# Side-chain requirements of a minibinder for a Maritimibacter lipocalin

A protein surface that mixes nonpolar side chains, carboxylates and open stretches of backbone makes competing demands on a binder. The nonpolar groups must be covered, while any polar group removed from water needs a new partner. The site examined here, on a lipocalin from Maritimibacter, posed this problem for a helical minibinder of 68 residues. Every effect on binding described below was predicted by computation, as was every structure, and none was measured.

Target sequence: MKRLFILAFALVLASCASKPAGYRDASVPMQAVVGFQPELAARLWDEVAAIGRQPGGQWLMVLSGGAVLNVTAPGITGQMSPMGPGRLSLNGREVRVLWVDTAYRTLVLAAVDGTFATVLNDGPDLPADRAQVVREILDWNGFDLNQLR

Starting binder sequence: DLDGDEITPEDKFMYDNLKEIQPELSERFLEYLEEKGLAKGKKQFLKNFKRLLPEHFHEFMKEYRRAQ

Co-folded model of the target and the binder:
């Protein structure tokens, strides 16, 4: 039992250690929107673009106590809990709000470890002006735009 | 436009005032704009700052108006 558990643990660690970690330049500081208000983000979002994951699905965010957002999205079910202004913990991973427009119609969220970024929009069609901003914000924060789907 | 890519005196003035209010962000953003060829003149700098960093632009304009 213990020997078998140790072997399984070692195999998982070896697999993780052999893969590239992410899609961003870790030498670039990652920002967080200081004035992020979780209650304004509590809605159904269309994932209109992404890095490190397949877009085209939806993210449901439901506000609960303590400014926590319960998240349901393709491959993700968990809570986004505040770690500081614009900094959230999602299933043990720090994610940051990189940009949100003043009307909370478009939200850019990204993992600090660089493994994904997502562009969430109120509706399936992202207007061209906000599309340009989100590309520039991802670039400013060190993400590889060639990976944006 | 490589022969005109230096920061203008207006851009430097705006940069210096941003350094007082948000020094780390301002330095990084100006370097980013210089790298992209987008730090040409006060108008272009403010346009990009407003588009990409609207919260920080709002705080800067409040401070800038008080200083006028």
């Amino acid at each position: 039992m213990k020997r078998l558990f140790i072997l399984a643990f070692a195999l998982v660690l070896a697999s993780c250690a052999s893969k590239p970690a992410g899609y961003r330049d870790a030498s670039v500081p990652m920002q967080a929107v200081v004035g992020f208000q979780p209650e304004l983000a509590a809605r159904l979002w269309d994932e209109v673009a992404a890095i490190g994951r397949q877009p085209g699905g939806q993210w449901l965010m439901v506000l609960s106590g303590g400014a926590v957002l319960n998240v349901t999205a393709p491959g993700i079910t968990g809570q986004m809990s505040p770690m500081g202004p614009g900094r959230l913990s999602l299933n043990g991973r720090e994610v940051r709000v990189l940009w949100v427009d003043t009307a909370y119609r478009t939200l850019v969220l990204a993992a600090v470890d660089g493994t994904f970024a997502t562009v969430l929009n109120d509706g399936p069609d992202l207007p061209a002006d906000r599309a340009q901003v989100v590309r520039e914000i991802l670039d400013w924060n060190g993400f590889d735009l060639n990976q944006l789907r | 436009d490589l022969d005109g890519d230096e920061i203008t005196p207006e851009d430097k003035f705006m940069y210096d005032n941003l350094k007082e209010i948000q020094p780390e962000l301002s330095e990084r953003f100006l370097e980013y704009l210089e790298e992209k060829g987008l730090a040409k003149g006060k108008k272009q700098f403010l346009k990009n700052f407003k588009r990409l960093l609207p919260e920080h632009f709002h705080e800067f304009m409040k401070e800038y108006r008080r200083a006028q």

In the starting model, Arg28, Phe29 and Tyr32 of binder helix 2 gathered around target Trp140, and binder Lys36 paired with target Asp139. From helix 3, Arg51 formed a salt bridge with target Glu136, and Leu52 rested on the same target helix. Each variant was made from the current lead, initially this design, and compared with it.

## Helix 1 and the region around helix 4

The substitution M14I replaced a methionine in binder helix 1 that had no persistent contact with the target. Its predicted effect was negative. The variant could not be placed reliably on the target, so contacts offered no explanation. Isoleucine branches close to the backbone and may have suited the helix less well.

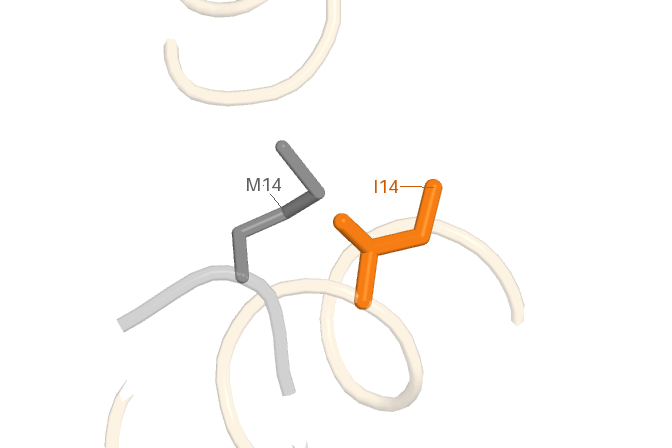
M14I overlaid on the earlier design's pose, with the old side chain gray and the new one orange; target residues, blue in other close-ups, are too distant to appear. In every panel, a dashed line is a polar contact in that particular model; the discussion ignores those that don't recur across predictions.

In binder helix 4, E55Y exchanged a glutamate that hydrogen-bonded to the backbone of target Gly35 for tyrosine. By the model, this variant was less likely to bind. No dependable arrangement of the complex emerged. One possibility is that the aromatic ring was too bulky for a position so close to the target backbone.

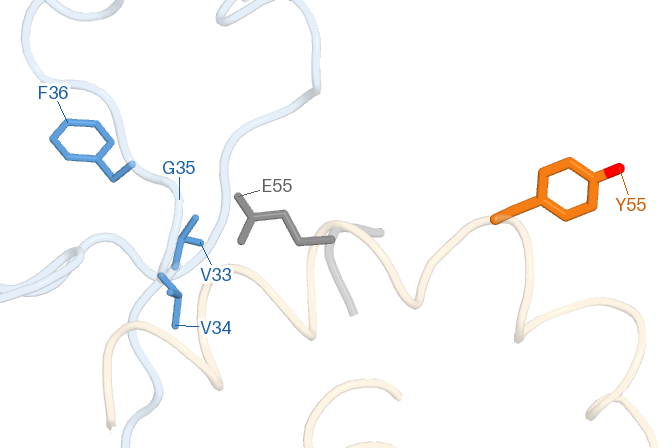
E55Y overlaid on the earlier design's pose, beside target Val33, Val34, Gly35 and Phe36.

N17E placed a negative charge in binder helix 1, where Asn17 had made no lasting target contact. The predicted effect was negative, and the starting design remained the current lead. The binding geometry was uncertain, and nothing in the contacts accounted for the result.

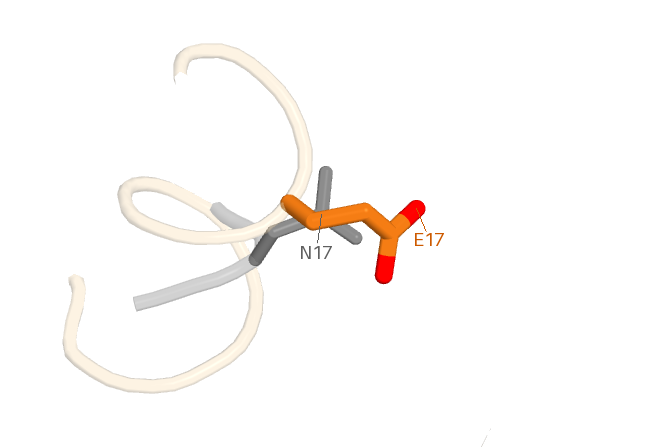
N17E, with no target residue near enough to be shown.

Binder Leu53, in the loop before helix 4, only grazed target Gln31 and Trp140. Changing it to tyrosine, L53Y, made binding less likely in the model. The complex was poorly defined, so the cause could only be inferred: the tyrosine hydroxyl may have entered a sheltered space without finding a hydrogen-bond partner.

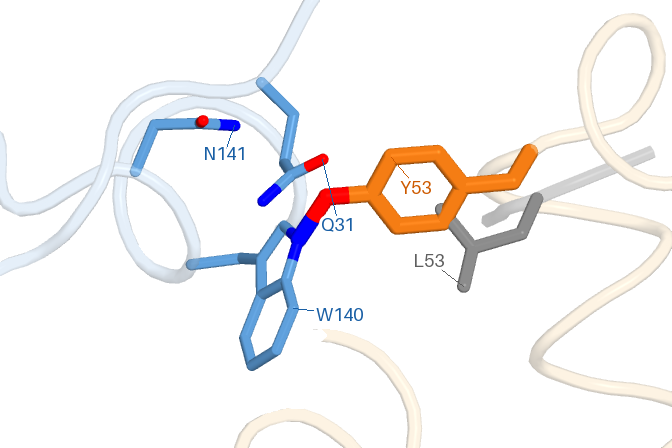
L53Y with target Gln31, Trp140 and Asn141.

## The face against the target helix

One variant combined K36Y and L52F. Binder Lys36 had formed the salt bridge with target Asp139, while Leu52 had lain against target Val133, Glu136 and Ile137. Together the substitutions had a negative predicted effect, and the model gave no trustworthy placement. Loss of the charge pair or crowding by the phenylalanine ring could have been responsible, but the two could not be separated.

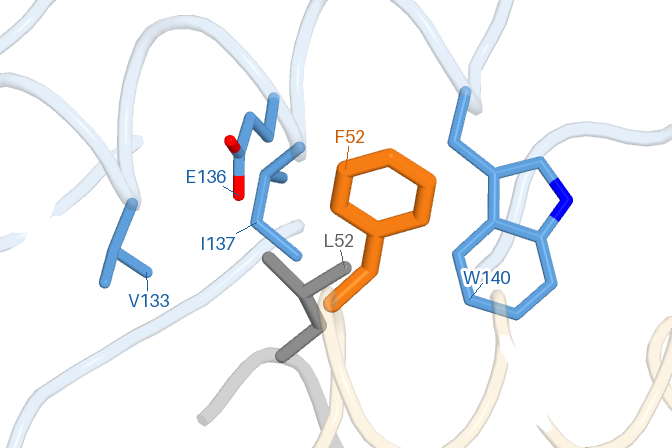
L52F with target Val133, Glu136, Ile137 and Trp140.

Y32K and K36Q were introduced together in binder helix 2. Tyr32 had hydrogen-bonded to target Asp139 and touched both that residue and Trp140, and Lys36 had paired with the same aspartate. The variant was less likely to bind, by the model, and its position on the target was unresolved. Altering both partners of Asp139 while removing a ring from Trp140 plausibly weakened this patch, although neither substitution could be blamed individually.

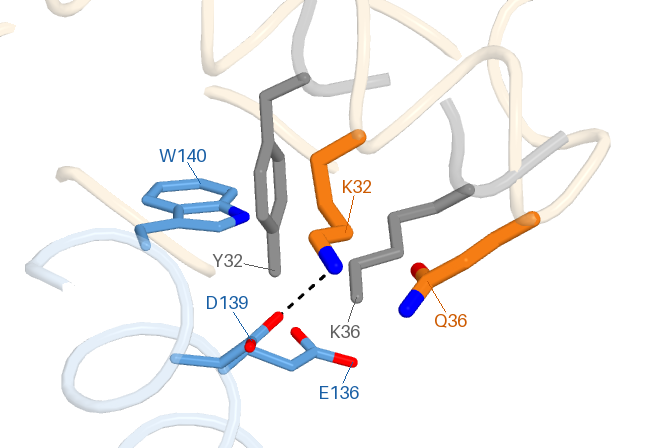
Y32K and K36Q with target Glu136, Asp139 and Trp140.

## The target loop and the surroundings of Trp140

E55T put threonine in place of binder Glu55, the hydrogen-bond partner of the target Gly35 backbone. The predicted effect was large and positive, and the variant became the current lead. Thr55 hydrogen-bonded to the backbone of target Val34 and also packed against that residue. Elsewhere, binder Leu25 met target Trp140, the backbone of binder Arg51 hydrogen-bonded to target Trp99, and binder Pro54 settled against Trp99 as well.

Threonine carries a hydroxyl and a methyl group on a short side chain, a good match for open backbone beside a valine. Its compactness probably allowed a closer approach than either glutamate or tyrosine, which would explain why contacts appeared well beyond the substituted position.

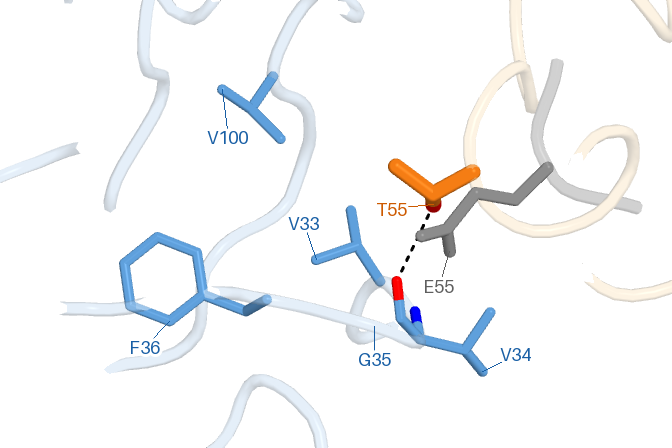
E55T with target Val33, Val34, Gly35, Phe36 and Val100.

In binder helix 2, L25Y altered the leucine that now lay against target Trp140. The model rated this variant far less likely to bind. The binder adopted a different pose, in which Tyr25 contacted target Leu44. The shift suggested that the longer, more polar side chain did not fit the space that leucine had occupied beside the tryptophan.

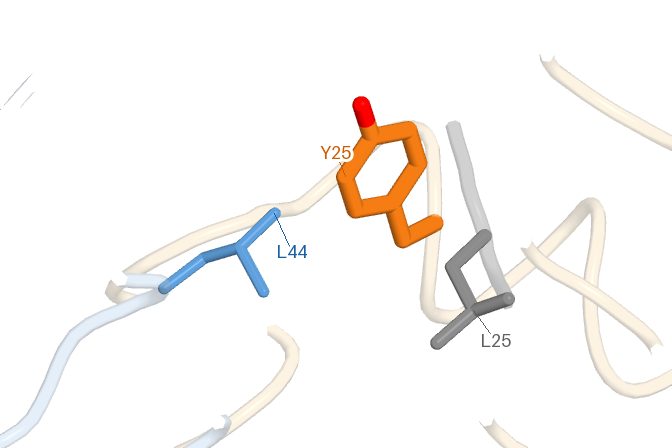
L25Y with target Leu44, the previous binder overlaid on the new pose.

L53F changed the binder's loop leucine, which in the current lead rested on target Trp140. Binding became more likely by the model, and the substitution was carried forward with E55T. Phe53 kept the Trp140 contact, and binder Arg28 gained a hydrogen bond to the backbone of that residue, while binder Tyr32 ceased to pack against target Asp139.

A wholly nonpolar ring may have filled the space beside the indole better than leucine. The contrast with L53Y was consistent with a penalty for the hydroxyl, but tyrosine had been tested before Thr55 was present, so the comparison was indirect.

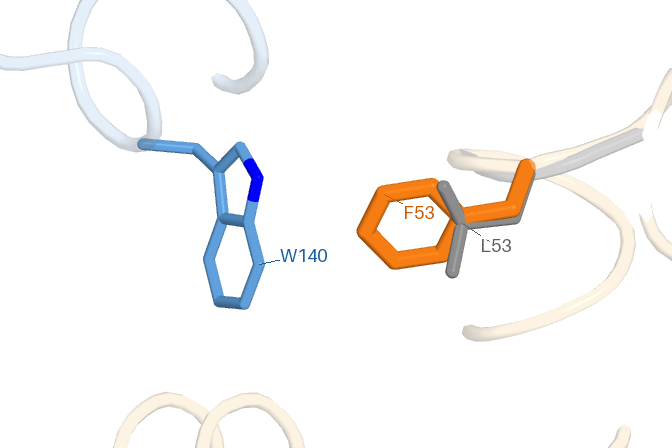
L53F with target Trp140.

Binder Tyr32 still hydrogen-bonded to target Asp139 and lay against Trp140 when Y32E converted it to glutamate. The predicted effect was strongly negative. No reliable complex was obtained. The substitution removed an aromatic surface and a hydrogen-bond donor, and it probably also brought a carboxylate close enough to target Glu136 and Asp139 to be repelled.

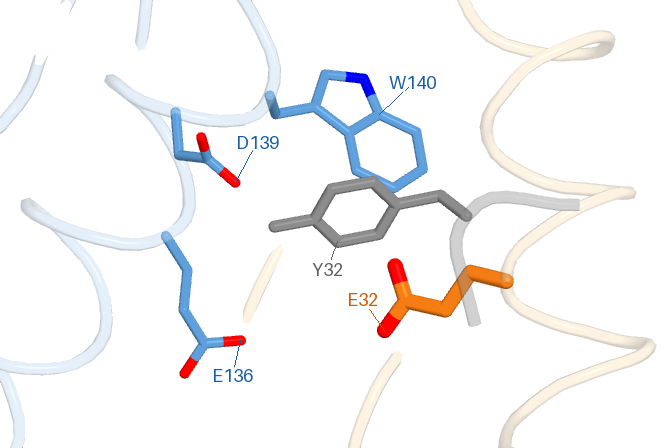
Y32E with target Glu136, Asp139 and Trp140.

## Helix 1 and the contact face of helices 2 and 3

D11E lengthened an acidic side chain in binder helix 1 that had no regular contact with the target. The variant was more likely to bind, by the model, and became the current lead. Glu11 likewise stayed clear of the target, but binder His56 gained a hydrogen bond to target Gln31 and a contact with Val33. Glutamate generally favors helices more than aspartate does, so an indirect effect through the binder's fold was plausible, though unproven.

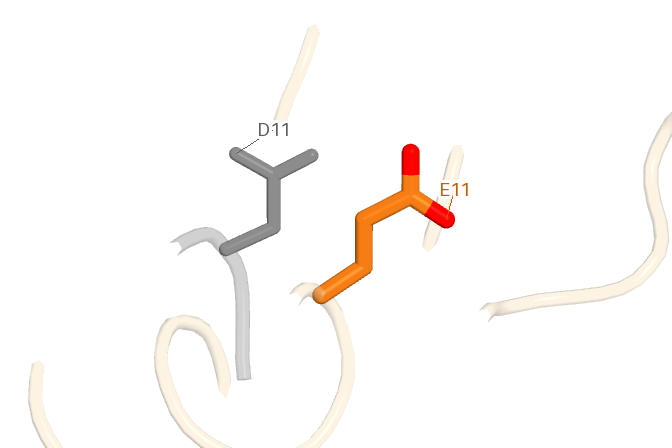
D11E, with the previous binder overlaid on the new pose and no target residue within drawing range.

Y32W replaced binder Tyr32, the partner of target Asp139 and Trp140, with a larger aromatic residue. Its predicted effect was negative. The pose changed, and Trp32 made no sustained contact with the target. In this sequence background, the indole apparently was not accommodated in the existing arrangement.

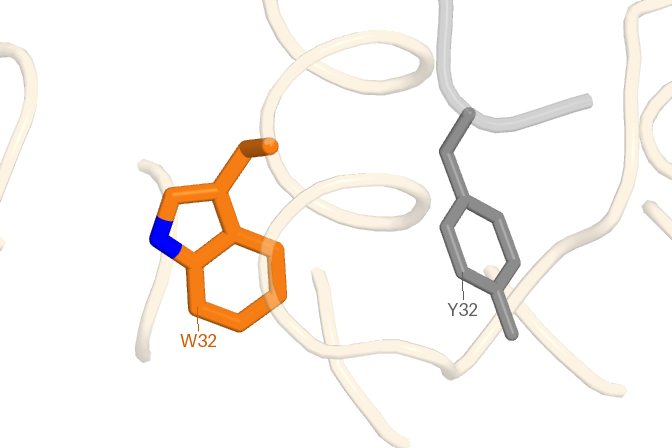
Y32W, with the previous binder overlaid on the new pose and no target residue close enough to show.

Binder Phe29 also leaned on target Trp140, and F29Q exchanged its ring for an amide. The model found binding less likely. Gln29 still touched Trp140, and new hydrogen bonds joined binder Tyr32 to the target Glu136 backbone and the binder Leu52 backbone to target Trp99. However, binder Leu25 lost contact with Trp140, Arg28 lost its bond to the Trp140 backbone, and Thr55 separated from target Val33. The phenyl ring therefore seemed to help hold other interface residues in position.

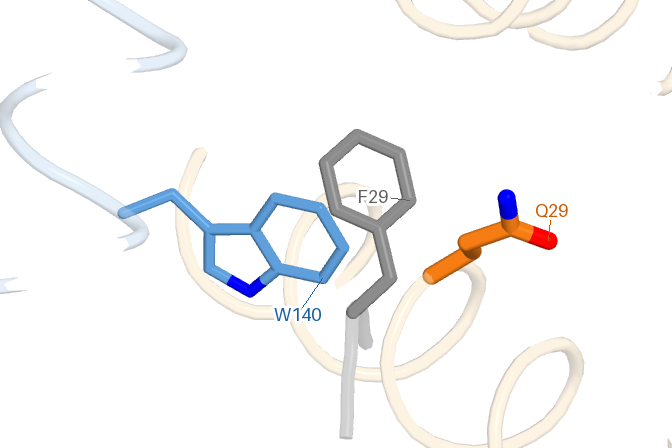
F29Q with target Trp140.

L52A shortened the leucine of binder helix 3 that covered target Val133, Glu136 and Ile137. A large negative effect was predicted. Ala52 only brushed target Trp99 and Ile137. Binder Arg28 also lost its hydrogen bonds to the backbone of target Pro29 and Trp140, and His56 lost its bond to target Gln31. A methyl group was probably too small to cover this nonpolar patch and keep the binder seated.

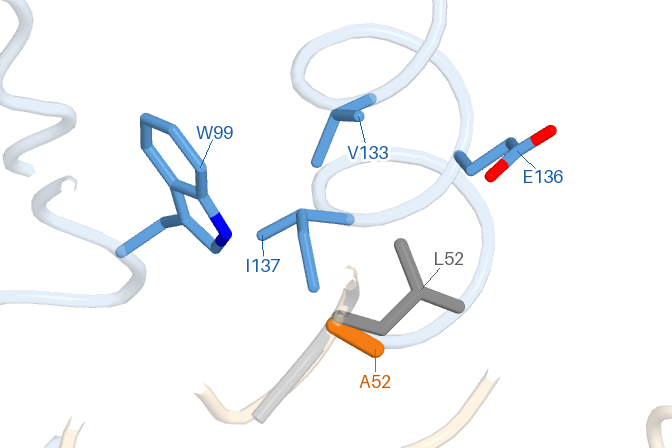
L52A with target Trp99, Val133, Glu136 and Ile137.

R28E reversed the charge of binder Arg28, which had packed against target Pro29 and Trp140 and hydrogen-bonded to the backbone of each. By the model, the variant was much less likely to bind. Glu28 retained only the packing against Trp140, and the bond from binder His56 to target Gln31 disappeared. Arginine can donate hydrogen bonds to backbone carbonyls whereas a carboxylate cannot, which likely explained much of the loss.

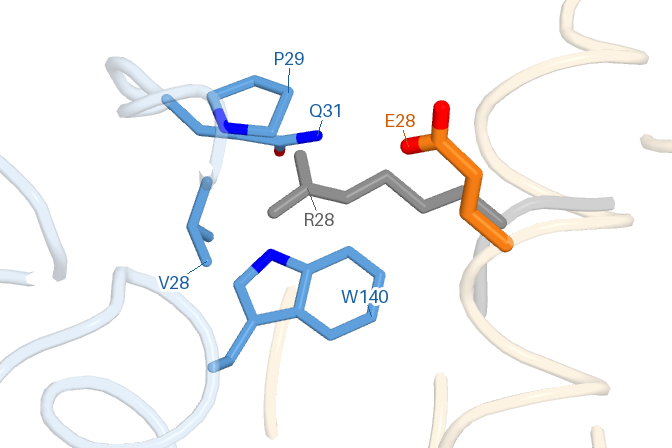
R28E with target Val28, Pro29, Gln31 and Trp140.

F13R was combined with Y32W. Phe13, in binder helix 1, had no stable target contact, while Tyr32 hydrogen-bonded to target Asp139 and touched Trp140. The predicted effect of the pair was positive, and both substitutions were kept. Trp32 packed against target Glu136 and Trp140 and hydrogen-bonded to Asp139, whereas Arg13 formed no lasting contact.

Because Y32W alone had been unfavorable in the same lead, Arg13 made the difference between the two variants, by a route that the contacts did not reveal. F13R was not tested alone, so whether tryptophan itself improved on tyrosine remained open.

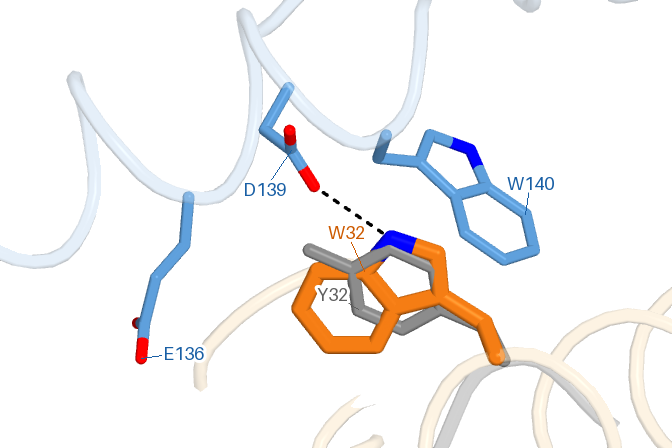
Y32W with target Glu136, Asp139 and Trp140.

## The assembled interface

The best design overall carried D11E, F13R, Y32W, L53F and E55T. By the model, it was far more likely to bind than the starting design, and its interface was predicted with confidence.

Final binder sequence: DLDGDEITPEEKRMYDNLKEIQPELSERFLEWLEEKGLAKGKKQFLKNFKRLFPTHFHEFMKEYRRAQ

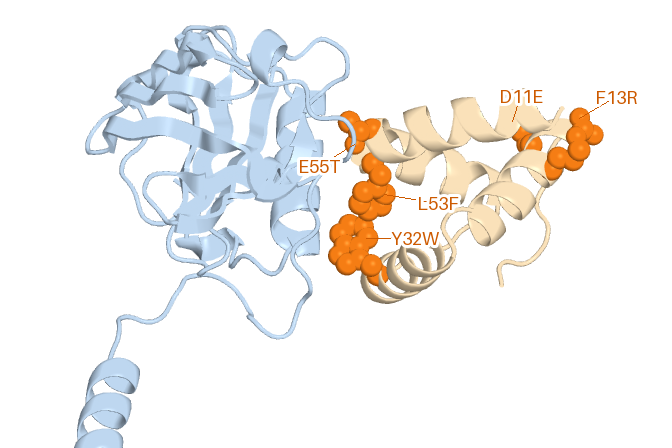
The final complex, with the target pale blue, the binder pale orange and the side chains that differ from the start shown as orange spheres.

The predictions favored a binder that surrounded target Trp140 with nonpolar side chains: Leu25, Phe29, Phe53 and an aromatic residue at position 32 able to donate a hydrogen bond to target Asp139. Tyrosine filled that role, and tryptophan did so only alongside Arg13. Binder Leu52 supplied aliphatic bulk against the target helix, while Arg28 bridged the backbone of target Pro29 and Trp140. Binder Lys36 and Arg51 complemented target Asp139 and Glu136, although neither was varied alone. At the target loop, the model preferred a compact threonine at binder position 55, flanked by Pro54 on target Trp99 and His56 on target Gln31, Val33 and Val34.

The predictions argued most strongly against acidic residues at binder positions 28 and 32, alanine at 52 and tyrosine at 25. They also disfavored glutamine at 29 and, in the starting background, tyrosine at 53 or 55. Substitutions in helix 1 moved predicted binding in both directions from positions with no steady target contact, so the favored interface appeared to depend on the scaffold behind it as well.